Researcher: The target is the UPF0102 protein SAMN04487977_10139 from Spirochaetota: MNTKQIGDNGENRAVEYLISNGFAIIERNWRTKGGEVDIIAFKNDTIVFVEVKTLPNGTIDMIQRELNYQKRQRIIKTSKRFLLKHRQYSNSYIRFDVIVIDMPGLEPVYHIENAFTE

The starting antibody Fv, numbered sequentially along each chain, is: VH: EVQLVESGAEVKKPGSSVKVSCKASGYTFSSYAIHWVRQAPGQGLEWMGGIDLIYDLIYYAQKFQGRVTITADESTSTAYMELSSLRSEDTAVYYCARSIGKLDYGMGVWGQGTTVTVSS VL: QSALTQPASVSGSLGQSVTISCTGTSSDLDILLILSWYQQHPGKAPNLMIYEDDRLSGVSNRFSGSKSGNTASLTISGLQAEDEADYYCSSDTLNQNAVFGGGTKLTVL

This is the structural model for those sequences.
Amino acid sequence: MNTKQIGDNGENRAVEYLISNGFAIIERNWRTKGGEVDIIAFKNDTIVFVEVKTLPNGTIDMIQRELNYQKRQRIIKTSKRFLLKHRQYSNSYIRFDVIVIDMPGLEPVYHIENAFTE
Amino acid sequence: EVQLVESGAEVKKPGSSVKVSCKASGYTFSSYAIHWVRQAPGQGLEWMGGIDLIYDLIYYAQKFQGRVTITADESTSTAYMELSSLRSEDTAVYYCARSIGKLDYGMGVWGQGTTVTVSS
Amino acid sequence: QSALTQPASVSGSLGQSVTISCTGTSSDLDILLILSWYQQHPGKAPNLMIYEDDRLSGVSNRFSGSKSGNTASLTISGLQAEDEADYYCSSDTLNQNAVFGGGTKLTVL
């Protein structure tokens, strides 16, 4: 599989995982000129912005490098833009998660809840 | 053609109320937001509040909280703004405006404006 | 007073360019995330020119918006007499309040 096919496969698996764990999928690949959010999900009055990383040759420290300060700020900003356009979530709790796909030493779909905050 | 037609000019005494109507046509009324914006003579634009008919949310600018009531009647495709306890400073043109999209809240379609004069 | 500050007036000569600024009052607020520009000629309702990064249909490409940090800018190139009007920036906030800047009167010399 090429890089795009690997990423799409990982994202589909993340969606399946979230649905099987009781999340409703609100949006996929939410994009602005300033950034994108891979999955937007909802459960228990909480809107969850999810970044998916497929790391078949990755290590734990690569997660932190892939999710550096600048990347986190772009995700936060893009998520706030989503909230401004979807006012039904104005009173929901907000959370930022990471789902790691196929990294050695972890479950095939590994969910990191509250991976970062504002 | 998308249109917003507001009610006619009003002359009011201090302490009374005014209710301005905004009749919408040419689109699905319940799928967009309606904003209310006023402009006193020689002054800038001032957002008063709005109603998002998709989510049944009503917003009020903090300055007008307690004096303004925004409603809508979907059966007549008409939005209303009522401002109570009128003062001379409330003399202004009152506009209604529709959002440009279902998810884009910019004020893309404007009514012609309703002049409200508050004089003693 | 307003969370968005604009100069009261700007002027430019025919054919030149002018820039109108719109500055948030706090660098920690994301007040400029969704920002719009409106034009208003005397006696008429405002007209939405730019929403976020997009010009509205029918708006001349002489009008462009940009933002950097806590400041948004409307640039009007090739100034024409009919560009003489009042210009407002407007923004939504996460508290569901919309705000207008104080407005800028553009005079074409």

Modeller: All structures and effects on binding here are computed predictions, not measurements.

Researcher: Light-chain Ile34, in CDR-L1, rests against the target's Leu84 and Lys85. If the starting design acquires I34D, which way would binding move?

Modeller: Downward, the prediction says, and the mutant has no reliable pose. Aspartate probably fits poorly because it puts a charge against the target's nonpolar Leu84.

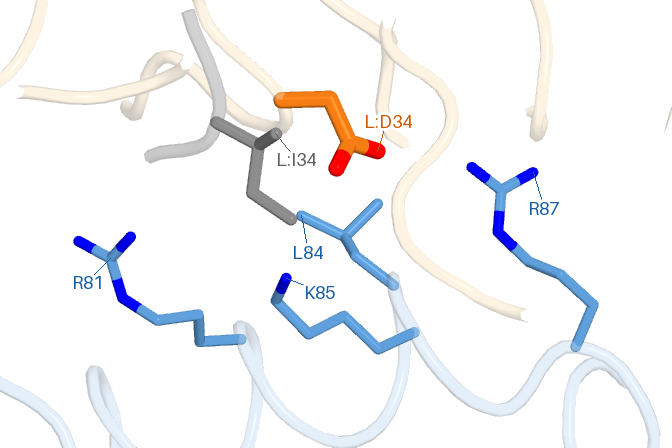
Light-chain I34D is overlaid on the earlier pose, with the old side chain gray, the new one orange, and target Arg81, Leu84, Lys85 and Arg87 blue. Throughout, dashed lines are the polar contacts of just the one model drawn; only those that persist from model to model count as bonds in the text.

Researcher: Light-chain Tyr51, in the framework, only grazes the target's Lys85. Does Y51D leave affinity intact?

Modeller: No, predicted affinity drops, and the binder's placement becomes uncertain. So faint a contact hardly explains that, though the ring may support the neighbouring binding loops.

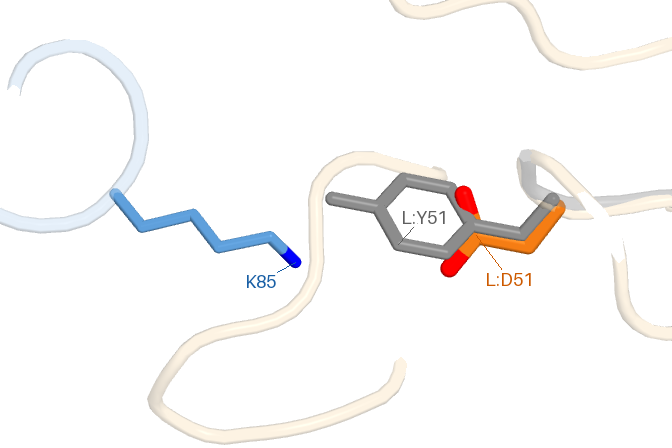
Light-chain Y51D is overlaid on the earlier pose beside target Lys85.

Researcher: Light-chain Asp92, in CDR-L3, forms a salt bridge with the target's Arg87. D92G: keep or toss?

Modeller: Toss; modelled binding worsens. No dependable pose emerges. Glycine removes the charge, leaves a gap and loosens the backbone, and any of these could be responsible.

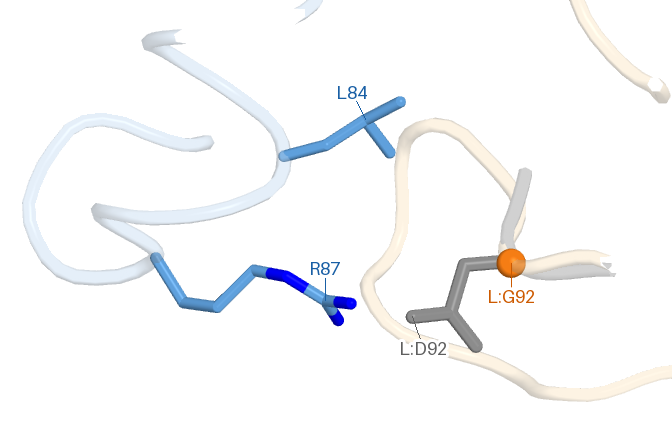
Light-chain D92G is overlaid on the earlier pose beside target Leu84 and Arg87.

Researcher: Suppose that same salt-bridging aspartate becomes leucine, in light-chain D92L. Where would binding go?

Modeller: Probably nowhere; the prediction is about level, so the starting design remains the running best. The leucine meets the target's Leu84, while heavy-chain Tyr59 gains contact with the target's Arg87. Packing can apparently make up for the salt bridge, which suggests that glycine's trouble goes beyond lost charge.

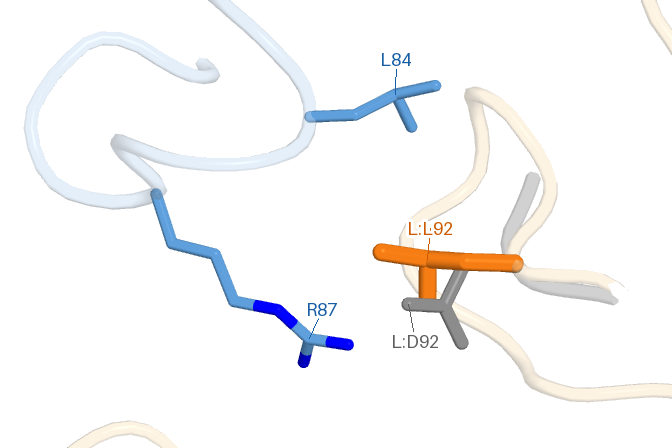
Light-chain D92L is shown with target Leu84 and Arg87.

Researcher: Light-chain Leu33, in CDR-L1, lies against the target's Lys77, Lys80 and Leu84, with a backbone hydrogen bond to its Arg81. Light-chain Gln96, in CDR-L3, touches the target's Ser90. Does affinity survive L33Y+Q96D?

Modeller: No, it is predicted to fall, and the pose is unresolved. Tyrosine may crowd the target's helix, or aspartate may suit CDR-L3 poorly, but this mutant cannot separate the two.

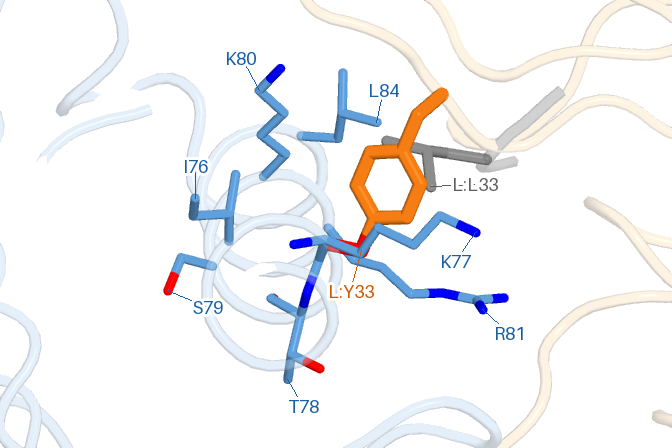
Light-chain L33Y is shown with target residues including Lys77, Lys80, Arg81 and Leu84.

Researcher: Light-chain L33D changes only that leucine lying along the target's helix. Keep or toss?

Modeller: Toss; binding is expected to weaken. There is no trustworthy pose to inspect. An acid looks reasonable among lysines and arginines, but aspartate may be too short to replace leucine's packing or reach those charges.

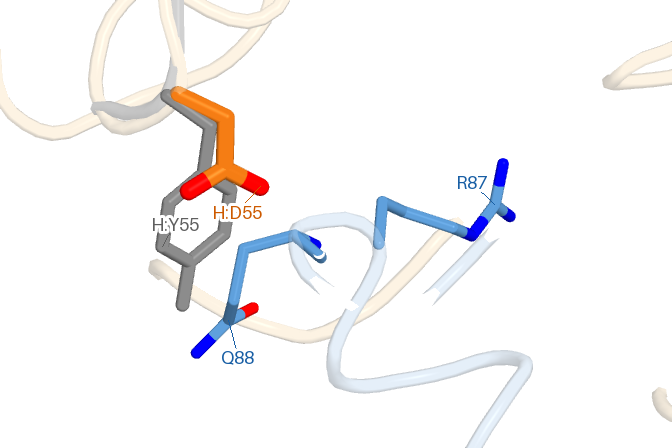
Light-chain L33D is overlaid on the earlier pose.

Researcher: Heavy-chain Tyr55, in CDR-H2, touches and hydrogen-bonds to the target's Gln88, and heavy-chain Tyr105, in CDR-H3, leans on its Arg87. Which way would Y55D+Y105L move binding?

Modeller: Downward, by prediction, with no settled pose. Losing both rings probably removes broad surfaces that hold this target loop, though neither mutation can be blamed alone.

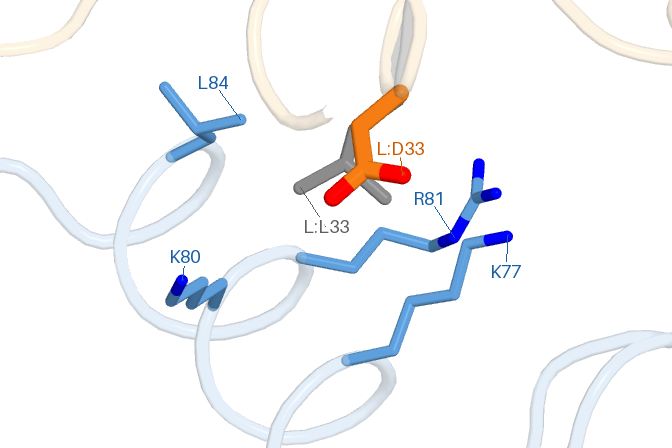
Light-chain L33D is overlaid on the earlier pose beside target Lys77, Lys80, Arg81 and Leu84.

Researcher: Heavy-chain Tyr105 contacts the target's Arg87, while light-chain Leu94, in CDR-L3, covers its Lys80 and Leu84. Does Y105F+L94P leave affinity intact?

Modeller: No, computed affinity drops, and the binder cannot be placed with confidence. Proline could bend CDR-L3 and shrink its nonpolar contact, while phenylalanine lacks tyrosine's hydroxyl. Either could matter.

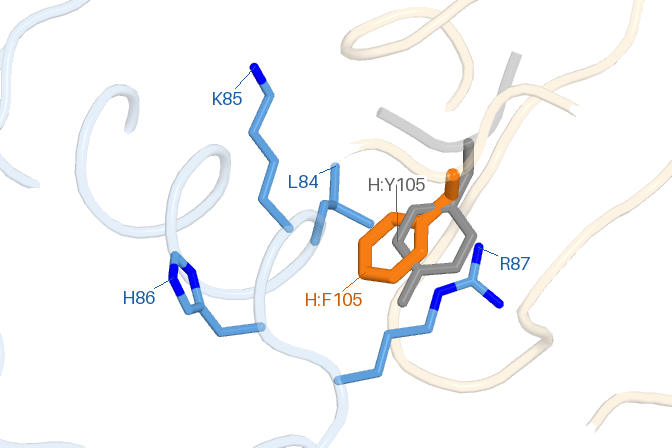
Heavy-chain Y105F is shown with target Leu84, Lys85, His86 and Arg87.

Researcher: Heavy-chain Leu103, in CDR-H3, sits against the target's His86. L103Q: keep or toss?

Modeller: Keep; predicted binding improves, and this mutant becomes the running best. Glutamine hydrogen-bonds to the target's His86 and lies along its Lys85. An amide on a flexible stem seems to suit this polar helix end better than a purely hydrophobic side chain.

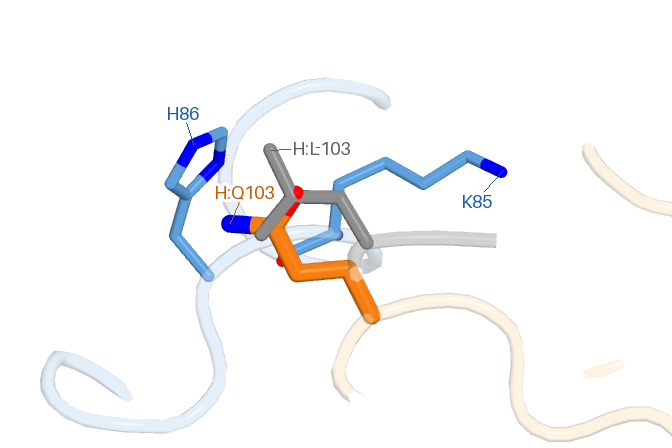
Heavy-chain L103Q is shown with target Lys85 and His86.

Researcher: Light-chain Leu33 still touches the target's Lys77, Lys80 and Leu84, and light-chain Asn97, in CDR-L3, has no lasting target contact. If the running best acquires L33E+N97F, where would binding move?

Modeller: Upward, the prediction says, so both join heavy-chain L103Q in the running best. Light-chain Glu33 contacts the target's Arg81 and Leu84 and forms a salt bridge with that arginine, while light-chain Phe97 just brushes the target's Arg87. Glutamate may supply the reach that aspartate lacks, but neither mutation earns the credit alone.

Other contacts rearrange too. Heavy-chain Tyr59 gains a hydrogen bond to target Ser90, light-chain Asp28 a salt bridge to target Lys80, and light-chain Thr93 a backbone hydrogen bond to target Arg87. The hydrogen bonds from heavy-chain Tyr55 and Gln103 disappear, as does the light-chain Asp92 salt bridge.

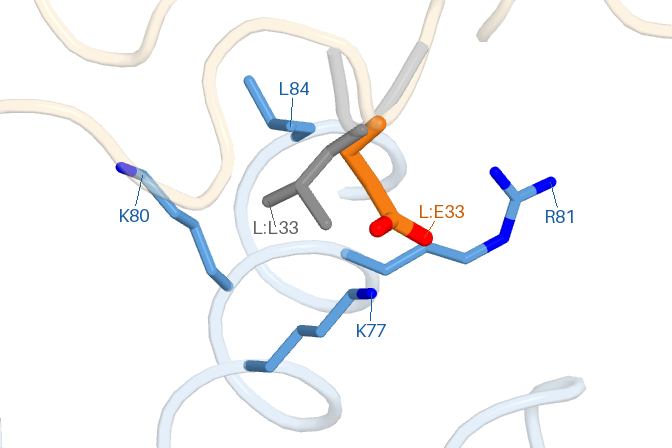
Light-chain L33E is shown with target Lys77, Lys80, Arg81 and Leu84.

Researcher: Heavy-chain Tyr55 now spans the target's Arg87 and Gln88. Does Y55P preserve affinity?

Modeller: No, modelled affinity falls. Proline retains only the contact with target Gln88. Light-chain Leu94 also loses a backbone hydrogen bond to target Arg87, although heavy-chain Gln103 regains its bond to target His86. The large ring probably helps hold the arginine in place.

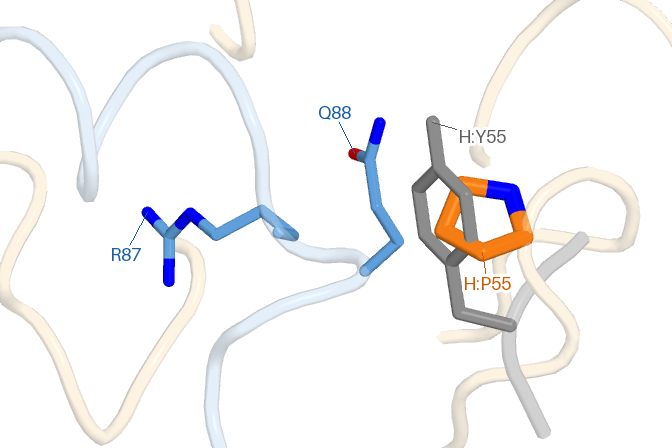
Heavy-chain Y55P is shown with target Arg87 and Gln88.

Researcher: Heavy-chain Leu57, also in CDR-H2, nestles against the target's Arg87 and Ser90. L57A: keep or toss?

Modeller: Toss; binding is predicted to worsen. Alanine makes no consistent target contact, and heavy-chain Tyr55 comes away from target Arg87. Heavy-chain Tyr55 and Gln103 recover their hydrogen bonds, but these apparently cannot repay the lost packing.

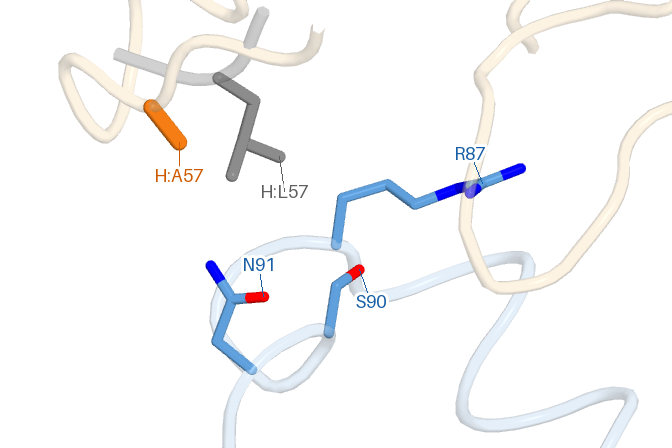
Heavy-chain L57A is shown with target Arg87, Ser90 and Asn91.

Researcher: Light-chain Phe97 makes only glancing contact with the target's Arg87. Which direction would binding take with F97D?

Modeller: Steeply downward in the prediction, leaving no credible pose. That small contact doesn't explain so large a loss. The ring may brace CDR-L3 or its junction with the heavy chain, a job a small charged residue would do poorly.

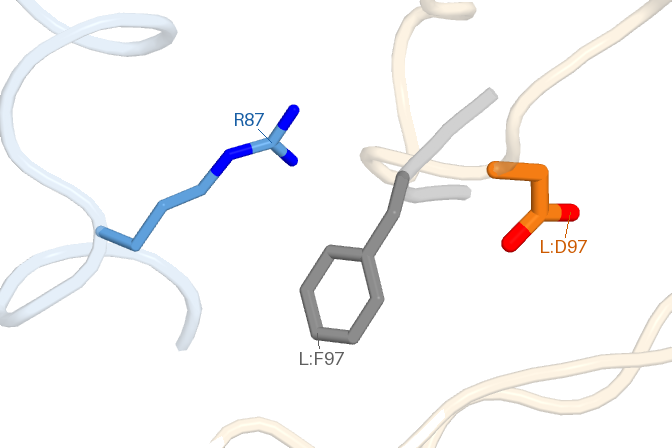
Light-chain F97D is overlaid on the earlier pose beside target Arg87.

Researcher: Light-chain Gln96 now has a backbone hydrogen bond to the target's Arg87. Does Q96D on its own leave affinity intact?

Modeller: No, predicted affinity drops sharply. The pose shifts, and the aspartate makes a backbone hydrogen bond to target Lys77 instead. Heavy-chain Tyr59 loses its bond to target Ser90, and light-chain Leu94 its backbone bond to target Arg87. The new charge may favor an arrangement that gives up part of the hold on the target's loop.

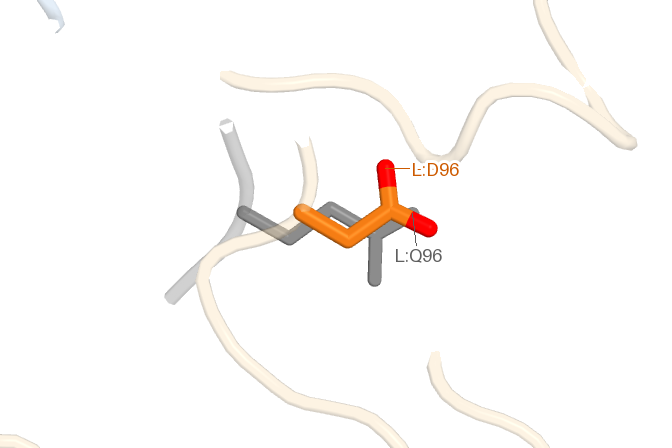
Light-chain Q96D is shown with the old binder overlaid on the new pose and no target residue near enough to draw.

Researcher: Light-chain F97W enlarges the ring that skims the target's Arg87. Keep or toss?

Modeller: Keep; computed binding improves, making this the running best. Tryptophan still only skims that arginine. Heavy-chain Tyr59 trades a hydrogen bond to target Ser90 for one to target Asn91, while the light-chain Asp28 salt bridge and light-chain Leu94 backbone bond are lost. These contacts don't clearly explain the gain; a larger ring may support the loop better.

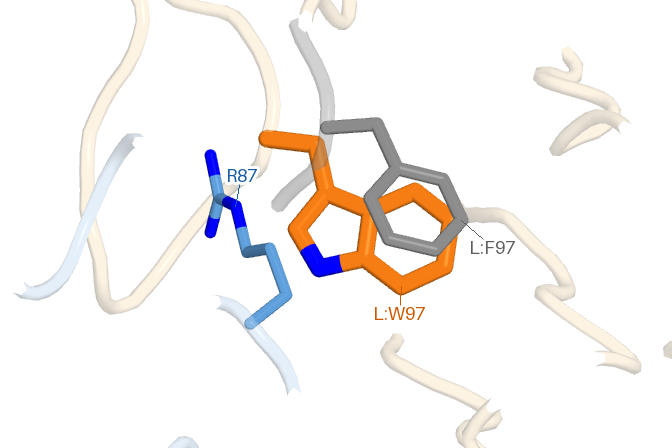
Light-chain F97W is shown with target Arg87.

Researcher: Heavy-chain Tyr105 still rests on the target's Arg87. If the running best acquires Y105F alone, which way would binding move?

Modeller: Downward, according to the prediction, so tyrosine stays. Phenylalanine keeps the arginine contact, but heavy-chain Leu57 leaves target Ser90 and light-chain Glu33 leaves target Lys77. Gains elsewhere, including a salt bridge from light-chain Asp30 to target Lys80, don't appear to compensate. The hydroxyl may help position the loops, as it shows no direct bond to the target.

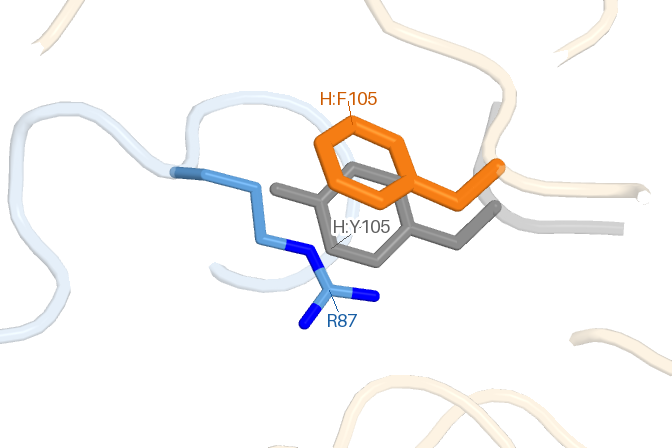
Heavy-chain Y105F is shown with target Arg87.

Researcher: Which design comes out best overall?

Modeller: The one carrying heavy-chain L103Q and light-chain L33E+N97W, which is predicted to bind far better than the start and has a confidently modelled interface: VH: EVQLVESGAEVKKPGSSVKVSCKASGYTFSSYAIHWVRQAPGQGLEWMGGIDLIYDLIYYAQKFQGRVTITADESTSTAYMELSSLRSEDTAVYYCARSIGKQDYGMGVWGQGTTVTVSS VL: QSALTQPASVSGSLGQSVTISCTGTSSDLDILEILSWYQQHPGKAPNLMIYEDDRLSGVSNRFSGSKSGNTASLTISGLQAEDEADYYCSSDTLNQWAVFGGGTKLTVL

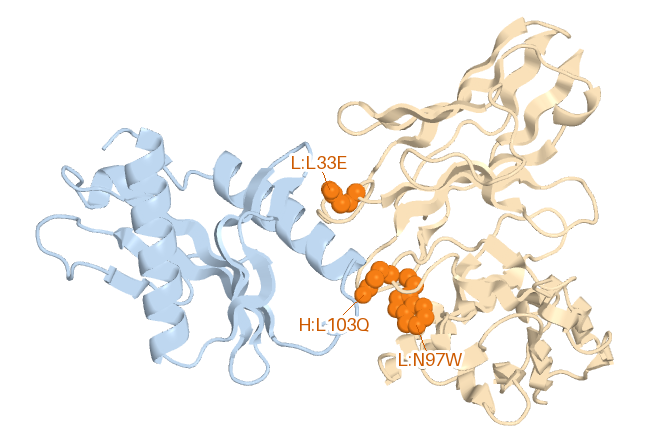
The whole final complex is shown with the target pale blue, the binder pale orange, and side chains that differ from the start as orange spheres.

Researcher: What does this target want from a binder?

Modeller: The predictions favor packing along its basic helix and the following loop. Nonpolar light-chain Leu29, Ile34 and Leu94 cover the helix, the latter two meeting target Leu84. Light-chain position 33 seems to need enough length to pack there: glutamate does so in the final design, even without its salt bridge. Acids pair with particular charges, light-chain Glu52 with target Arg81 and Lys85, light-chain Asp53 with target Lys33, and heavy-chain Asp104 with target Lys85.

Around target Arg87, the predictions favor heavy-chain tyrosines at 55 and 105 and leucine at 57, with heavy-chain Tyr59 and light-chain Thr93 hydrogen-bonding to that loop. They also prefer glutamine at heavy-chain 103 and a large aromatic at light-chain 97.

They disfavor trimming the side chains around target Arg87, glycine at light-chain 92, and adding aspartate merely because the target is positively charged. At light-chain 33, 34, 51, 96 and 97, aspartate lowers predicted binding.